# Editing a minibinder against a winged helix-turn-helix regulator

The target was a winged helix-turn-helix transcriptional regulator from a Chloroflexota bacterium, possibly just one domain of it. Its site combined a largely nonpolar helical patch with neighboring arginine and lysine side chains.

Target sequence: MILRARRSVIRGDRPRRPTRRQAPTTRFGDASLAPSPAHIRSTIAAVVDQPDELRSIRVVHKALADVNRLRIVQRLAEGEATVSELIDRIGLSQPLVSWHLGRLRTAGLIHTRRVGRETVSRLLPEAFRAFAEYERKVLGLERREQAAS

Starting 93-residue binder: RRRRRRGGDDDADEERALEQMLEVLSAFADSQAGDDDEEEQERDLEQHLDFMLEQFSPREIERAYRVVRRHARDPEMREMLPILERLRRRARR

This is the structural model for those sequences.
């Protein structure tokens, strides 16, 4: 039975290569707004000098890059839940639900506590708001807005 | 020596554990797809190995390894082998 259920069926397709257009090719190459070369270097150096912050952003994005984890987040937005309630709602096995909760907890998006014999999980909405601000700051989106003013 | 009692429950439990282990391995492999940060991948793998050792016994891990190796023609099964090999080594310690 398990061997008939290919992983791609369970998780969707095998990972696609990122057919990236790489990078900031975009209309963001709008050179008409180009700052001085020294300003460009300073901005890039600031971002490059903070690699742990970029990895922290990536951890959160990876925690949310799974449809089942997004479904868990949706359920926790309705109120806290036990693992048993999440199993019933999402339809995954206990180890898999627990693994997904671990990924969300490590990313700082949920909090867990024990109540009796169960673990109860609760969404941290403040973490989502703080992450949105943190991401904009680390990626330089706020400096871009200030420069435009 | 296989004693055969009312072993239907034991066989069903073992099959359920195998199924659950493969599901978790598949979810982990999926989470690593397209990741090019080797340090983060290694940290994620170490956490995953610790999680698996908490959830599954050495016997269950060994059985999953044999099943996956037997079906290594399937690329998704083959992808799990390195993880299961590391699990086997840690389970013996």
């Amino acid at each position: 039975m398990i061997l008939r259920a290919r992983r791609s069926v369970i998780r969707g397709d095998r990972p696609r290569r990122p057919t990236r257009r790489q990078a900031p090719t975009t209309r963001f190459g709008d050179a008409s707004l180009a700052p001085s070369p020294a300003h460009i270097r300073s901005t890039i150096a600031a971002v490059v000098d903070q690699p742990d912050e970029l990895r922290s952003i990536r951890v959160v994005h990876k925690a949310l890059a799974d449809v089942n984890r997004l479904r868990i987040v949706q359920r926790l937005a309705e109120g806290e839940a036990t693992v048993s309630e999440l199993i019933d709602r999402i339809g995954l096995s206990q180890p898999l639900v627990s693994w997904h909760l671990g990924r969300l907890r490590t990313a700082g998006l949920i909090h867990t506590r024990r109540v009796g014999r169960e673990t109860v999980s609760r969404l941290l909405p403040e973490a989502f708001r703080a992450f949105a601000e943190y991401e904009r700051k680390v990626l330089g989106l706020e400096r871009r807005e200030q420069a435009a003013s | 020596r296989r004693r055969r009692r009312r072993g239907g429950d034991d066989d069903a439990d073992e099959e359920r554990a195998l199924e659950q282990m493969l599901e978790v391995l598949s979810a982990f492999a999926d989470s690593q797809a397209g990741d090019d940060d080797e340090e983060e991948q290694e940290r994620d793998l170490e956490q995953h190995l610790d999680f698996m050792l908490e959830q599954f016994s050495p016997r269950e891990i060994e059985r999953a390894y044999r099943v996956v190796r037997r079906h290594a023609r399937d690329p998704e099964m083959r992808e799990m082998l390195p993880i299961l090999e590391r699990l086997r080594r840690r389970a013996r310690r």

The structures and binding effects below are plausible, but they were predicted rather than measured.

Initially, the binder's first two helices lay against target P95, L96 and W99, while acidic residues in the connecting loop and helix 2 paired with target R55, R58 and K62. Each design was made from, and compared with, the best so far, called the incumbent. Edits always refer to the binder.

## 1. V24→L

This design ranked far lower than the start. V24, in helix 1, had nestled against target P95, L96 and W99, and with leucine no reliable complex was predicted. The longer side chain probably did not fit, so the edit was dropped.

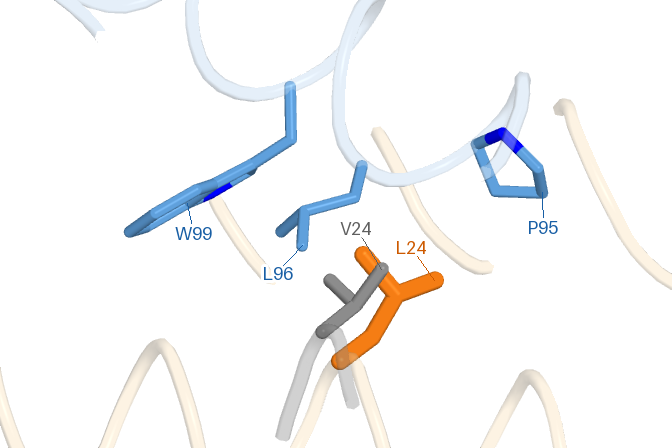
V24→L beside target P95, L96 and W99, with the old side chain gray, the new one orange and target residues blue. Each close-up shows one of several predicted models, with close polar atoms joined by dashes; the discussion ignores those that don't recur across predictions.

## 2. S26→E

The edit was predicted to be neutral and was not kept. The binder shifted, but neither side chain at this helix 1 position made lasting contact with the target, leaving the added charge without a steady partner.

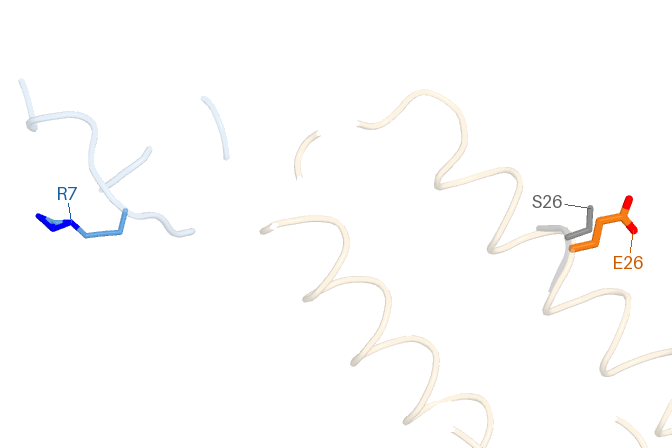
S26→E with target R7.

## 3. D36→P and D74→P

The pair scored about level with the incumbent, which stayed. Both positions were in loops: D36 had only grazed target R58, D74 had no stable contact, and neither proline engaged the target. Proline restricts the backbone, but any stiffening brought no evident gain.

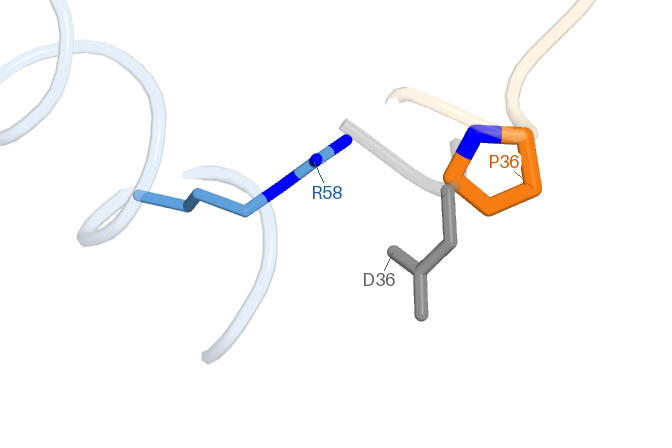
D36→P near target R58.

## 4. Q20→E and Q55→E

Together these ranked higher, giving a new incumbent. In helix 1, E20 rested on target S93 and P95 just as glutamine had. In helix 2, Q55 had merely brushed target Q94 and P95, whereas E55, in a shifted pose, hydrogen-bonded to Q94 and packed against P95.

A carboxylate is a good hydrogen-bond acceptor, and extra negative charge may also suit this basic target. Neither edit was tested alone, so the credit stayed shared.

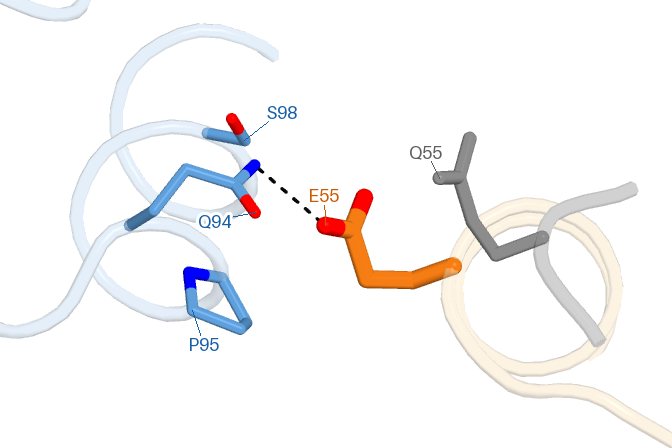
Q55→E with target Q94, P95 and S98.

## 5. E40→A

Alanine here was predicted to be strongly deleterious and was discarded. E40, in helix 2, had formed salt bridges with target R58 and K62 while also lying against K62. Without it, the model found no dependable placement, suggesting that this incumbent relied on that charge pairing.

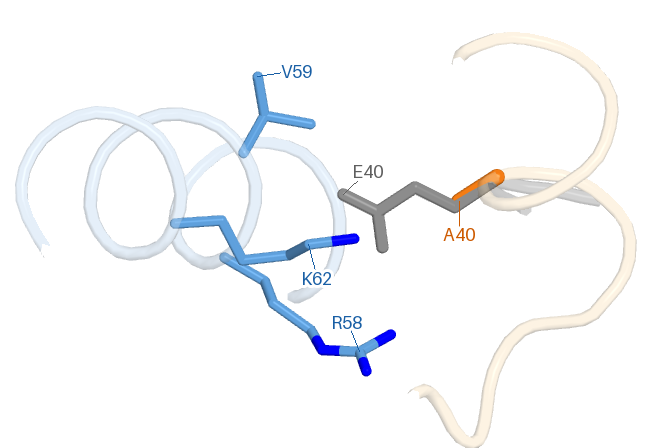
E40→A with target R58, V59 and K62.

## 6. E40→H and E76→P

This combination scored far below the incumbent and was set aside. No convincing complex emerged. Histidine, usually uncharged, would be a poor substitute for E40's salt bridges with target R58 and K62. E76 had no persistent target contact, but proline could have disrupted helix 4, so either edit might have contributed.

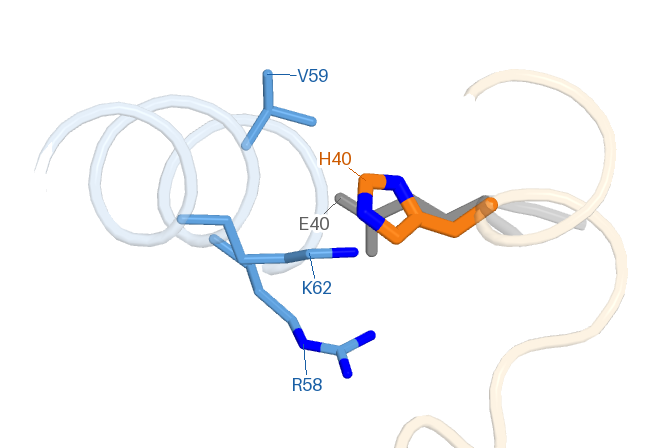
E40→H with target R58, V59 and K62.

## 7. F51→W

With tryptophan, the design ranked much lower, and the incumbent stood. F51, in helix 2, had packed against target P95, S98 and W99, while the variant could not be placed with confidence. The larger indole ring probably overfilled the space.

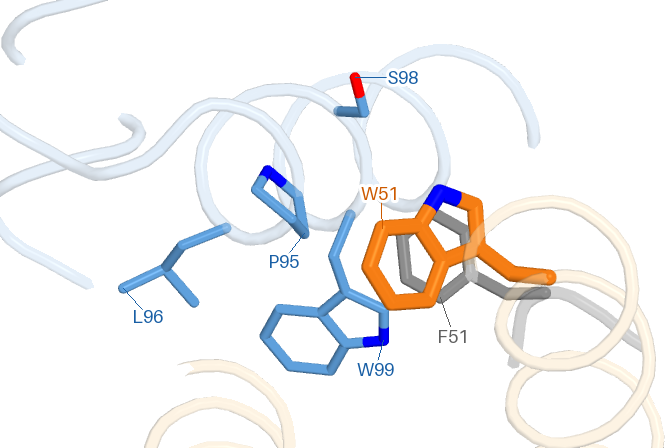
F51→W with target P95, L96, S98 and W99.

## 8. L18→F and A27→L

These helix 1 edits were predicted to be highly deleterious and went no further. L18 had made no regular target contact, A27 had touched target W99, and the variant's binding mode was uncertain. Leucine may have crowded W99, though phenylalanine could also have disturbed the binder's own packing.

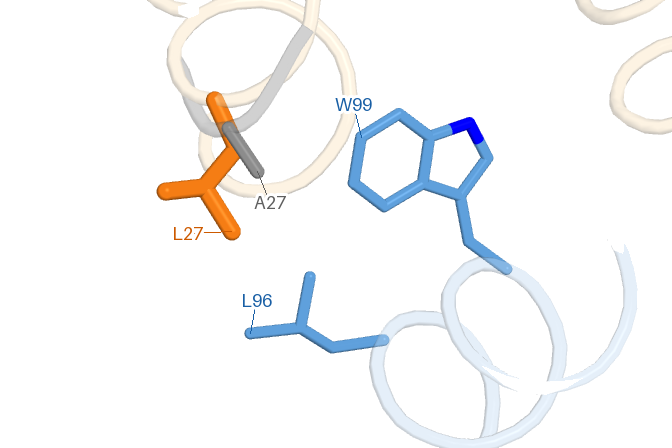
A27→L beside target L96 and W99.

## 9. S31→E and E76→A

The design scored above the incumbent and replaced it. S31, in helix 1, had hydrogen-bonded to target R103. The longer, charged E31 made salt bridges with both R69 and R103, despite lying near the target's similarly charged D66. Position 76 had no sustained target contact before or after.

The binder also shifted. Its E23 now packed on target L96, its D44 paired with R103, and its Q47 reached W99, while A27's packing and H48's hydrogen bond with W99 were lost. The new salt bridges offered a likely explanation, although this comparison could not separate the edits.

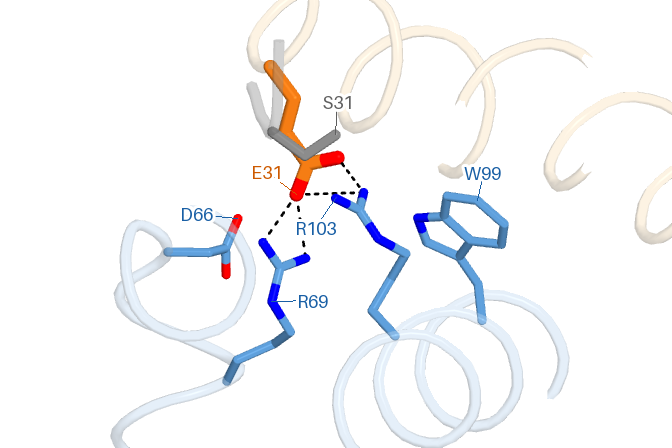
S31→E among target D66, R69, W99 and R103.

## 10. E40→A

On the current incumbent, this edit was predicted to be neutral, and it was not adopted. The salt bridges with target R58 and K62 disappeared, and alanine only skimmed R58 in an adjusted pose.

The same edit had been very costly in design 5. Contacts acquired since then, such as those with target R69 and R103, may have made E40 dispensable. A residue's importance can depend on the rest of the interface.

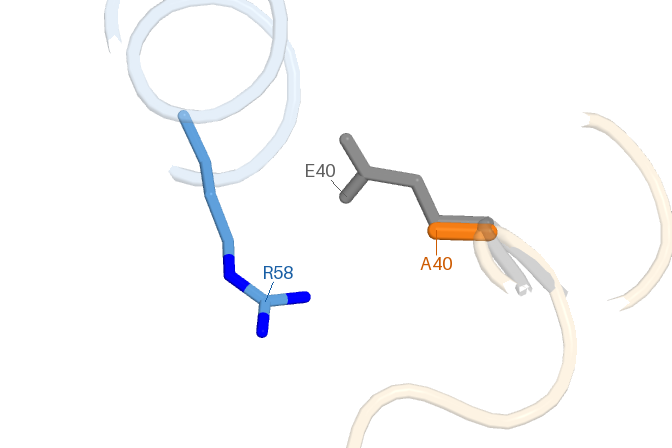
E40→A near target R58.

## 11. E31→N

Asparagine ranked lower, so E31 stayed. N31 traded the salt bridges with target R69 and R103 for hydrogen bonds, avoided the like-charge pairing with D66, and touched W99. As the binder moved, its A27 regained W99, but its Q47 and H48 lost it. A short, neutral amide apparently served these arginines less well than glutamate.

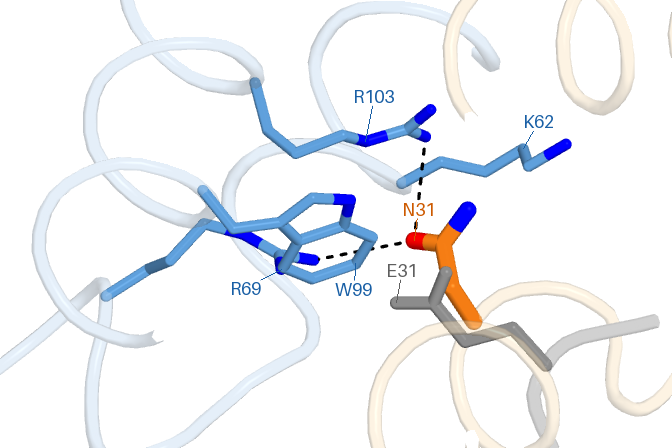
E31→N with target K62, R69, W99 and R103.

## 12. H48→F

This edit was predicted to be beneficial and entered the incumbent. H48, in helix 2, had still packed against target W99 after losing its hydrogen bond. F48 packed there too, and its more hydrophobic ring probably suited the indole better. The accompanying shift also relieved the close approach of binder E31 to target D66, which may have helped.

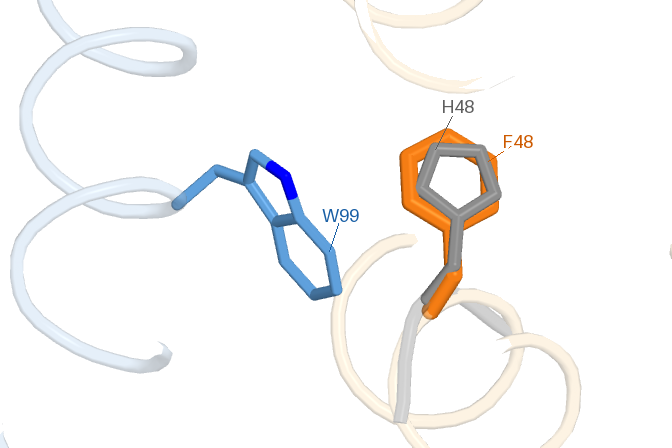
H48→F beside target W99.

## 13. E39→A and Q47→E

These helix 2 edits ranked about even with the incumbent and were left out. Alanine gave up E39's salt bridge with target R55. Q47 had packed on target W99 and hydrogen-bonded to T106, whereas E47 made only glancing contact with W99, R103 and T106. The contacts did not explain why these losses cost so little.

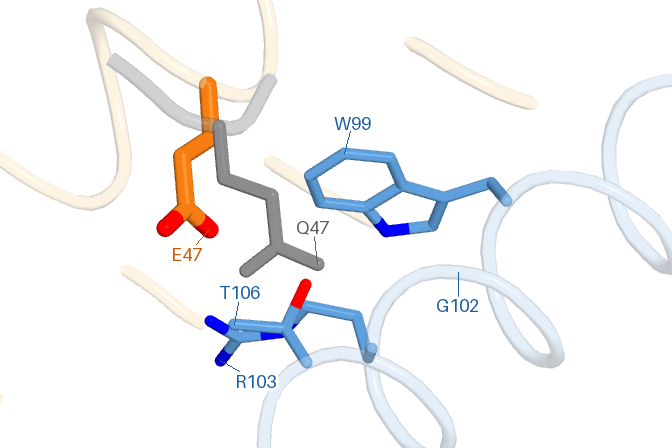
Q47→E with target W99, G102, R103 and T106.

## 14. E14→A and Q47→E

Scoring neither clearly above nor below the incumbent, this design was passed over. Position 14, in helix 1, had no steady target contact in either form. E47 again loosened the contacts with target W99 and T106 and formed no salt bridge with nearby R103.

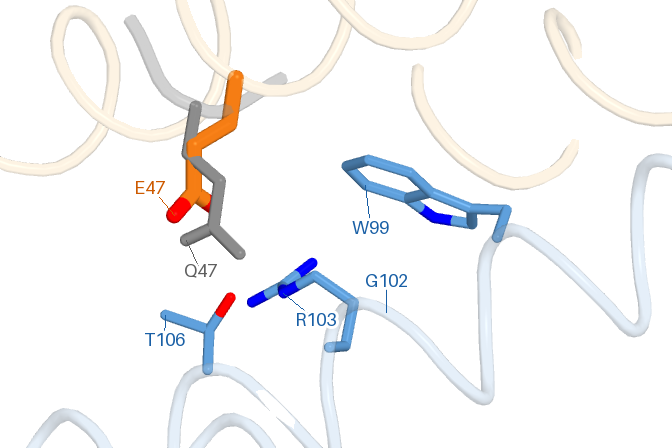
Q47→E, from the design also carrying E14→A, with target W99, G102, R103 and T106.

## 15. E39→A

Alone, this edit was predicted to be neutral, leaving the incumbent in place. The salt bridge with target R55 vanished and alanine formed nothing in its place. That pairing seemed to add little, perhaps because water competes well for exposed charges.

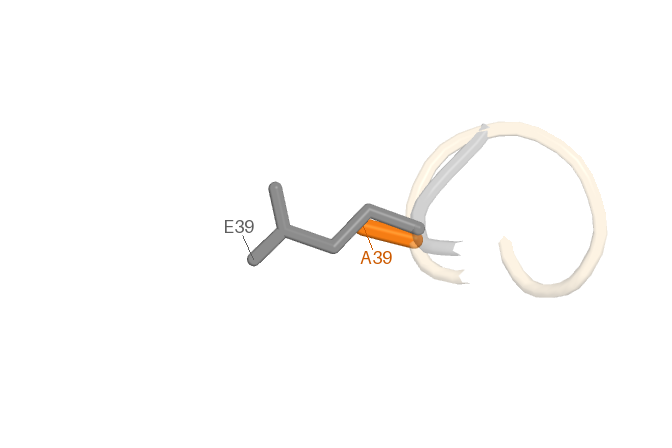
E39→A, with no target residue close enough to be drawn.

## 16. E39→Q and F51→V

The pair scored below the incumbent and was rejected. Q39 kept only a faint contact with target R55. V51 still packed against target S98 and W99 but no longer reached P95, while binder E55 gained packing and a hydrogen bond with S98.

Since losing the R55 salt bridge had been tolerated in design 15, the smaller side chain at 51 was the likelier cause. Together with design 7, this suggested that phenylalanine was about the size the space could use.

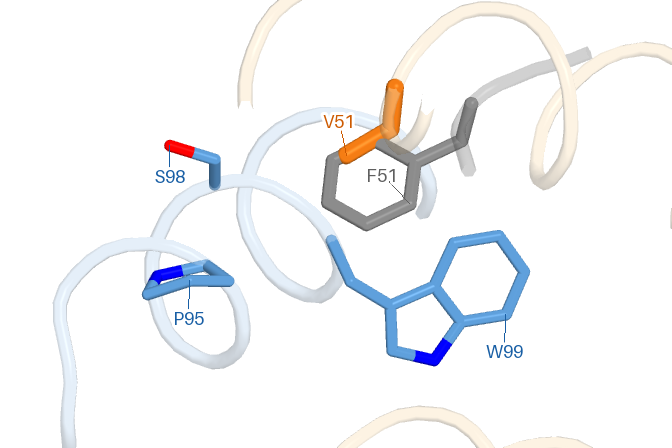
F51→V with target P95, S98 and W99.

## 17. E38→Y and Q47→V

These helix 2 edits left the design ranking about the same and were not retained. Position 38 had no consistent target contact either way. V47 preserved packing on target W99 but could not hydrogen-bond to T106. The shifted binder also lost the pairings of its E39, D44 and E55 with target R55, R103 and Q94, respectively. The contacts alone did not account for this tolerance.

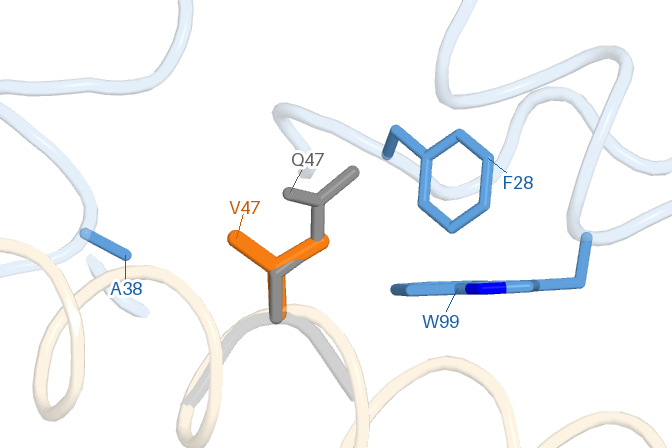
Q47→V with target F28, A38 and W99.

## What this target wants from a binder

The best overall was design 12, carrying Q20→E, S31→E, H48→F, Q55→E and E76→A. It ranked far higher than the start, with a confidently predicted interface.

Final binder sequence: RRRRRRGGDDDADEERALEEMLEVLSAFADEQAGDDDEEEQERDLEQFLDFMLEEFSPREIERAYRVVRRHARDPAMREMLPILERLRRRARR

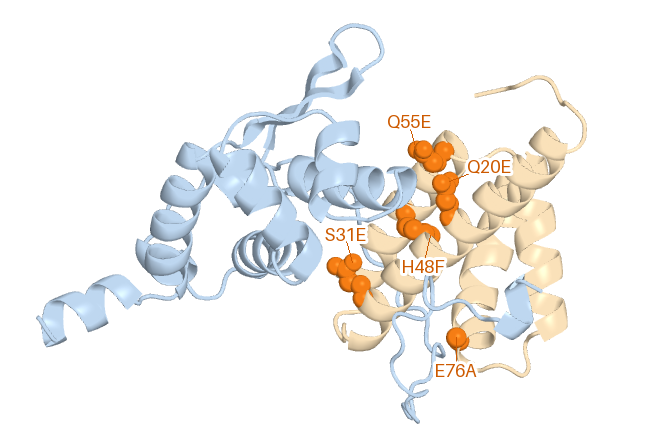
The final complex, with the target pale blue, the binder pale orange and side chains that differ from the start as orange spheres.

The predictions favored closely fitted hydrophobic side chains over target P95, L96 and W99: valine at binder position 24 and phenylalanine at 48 and 51. Binder F28 and F56 also packed there, and V67 and H71 touched target L3, but none of these was varied.

Around that patch, the models favored acids with partners in reach, especially binder E31 facing target R69 and R103. Binder D35, D36, D37, E40 and D44 paired with target R58 or K62, although E40 was essential only in an earlier background. Glutamates at binder 20 and 55 were favored as a pair, while positions 39 and 47 appeared forgiving.

The predictions argued against extra bulk at binder 24 or 51, and possibly 27, against swapping E31 for a short neutral amide, and probably against shrinking F51. Edits confined to positions without firm target contacts offered no predicted gain.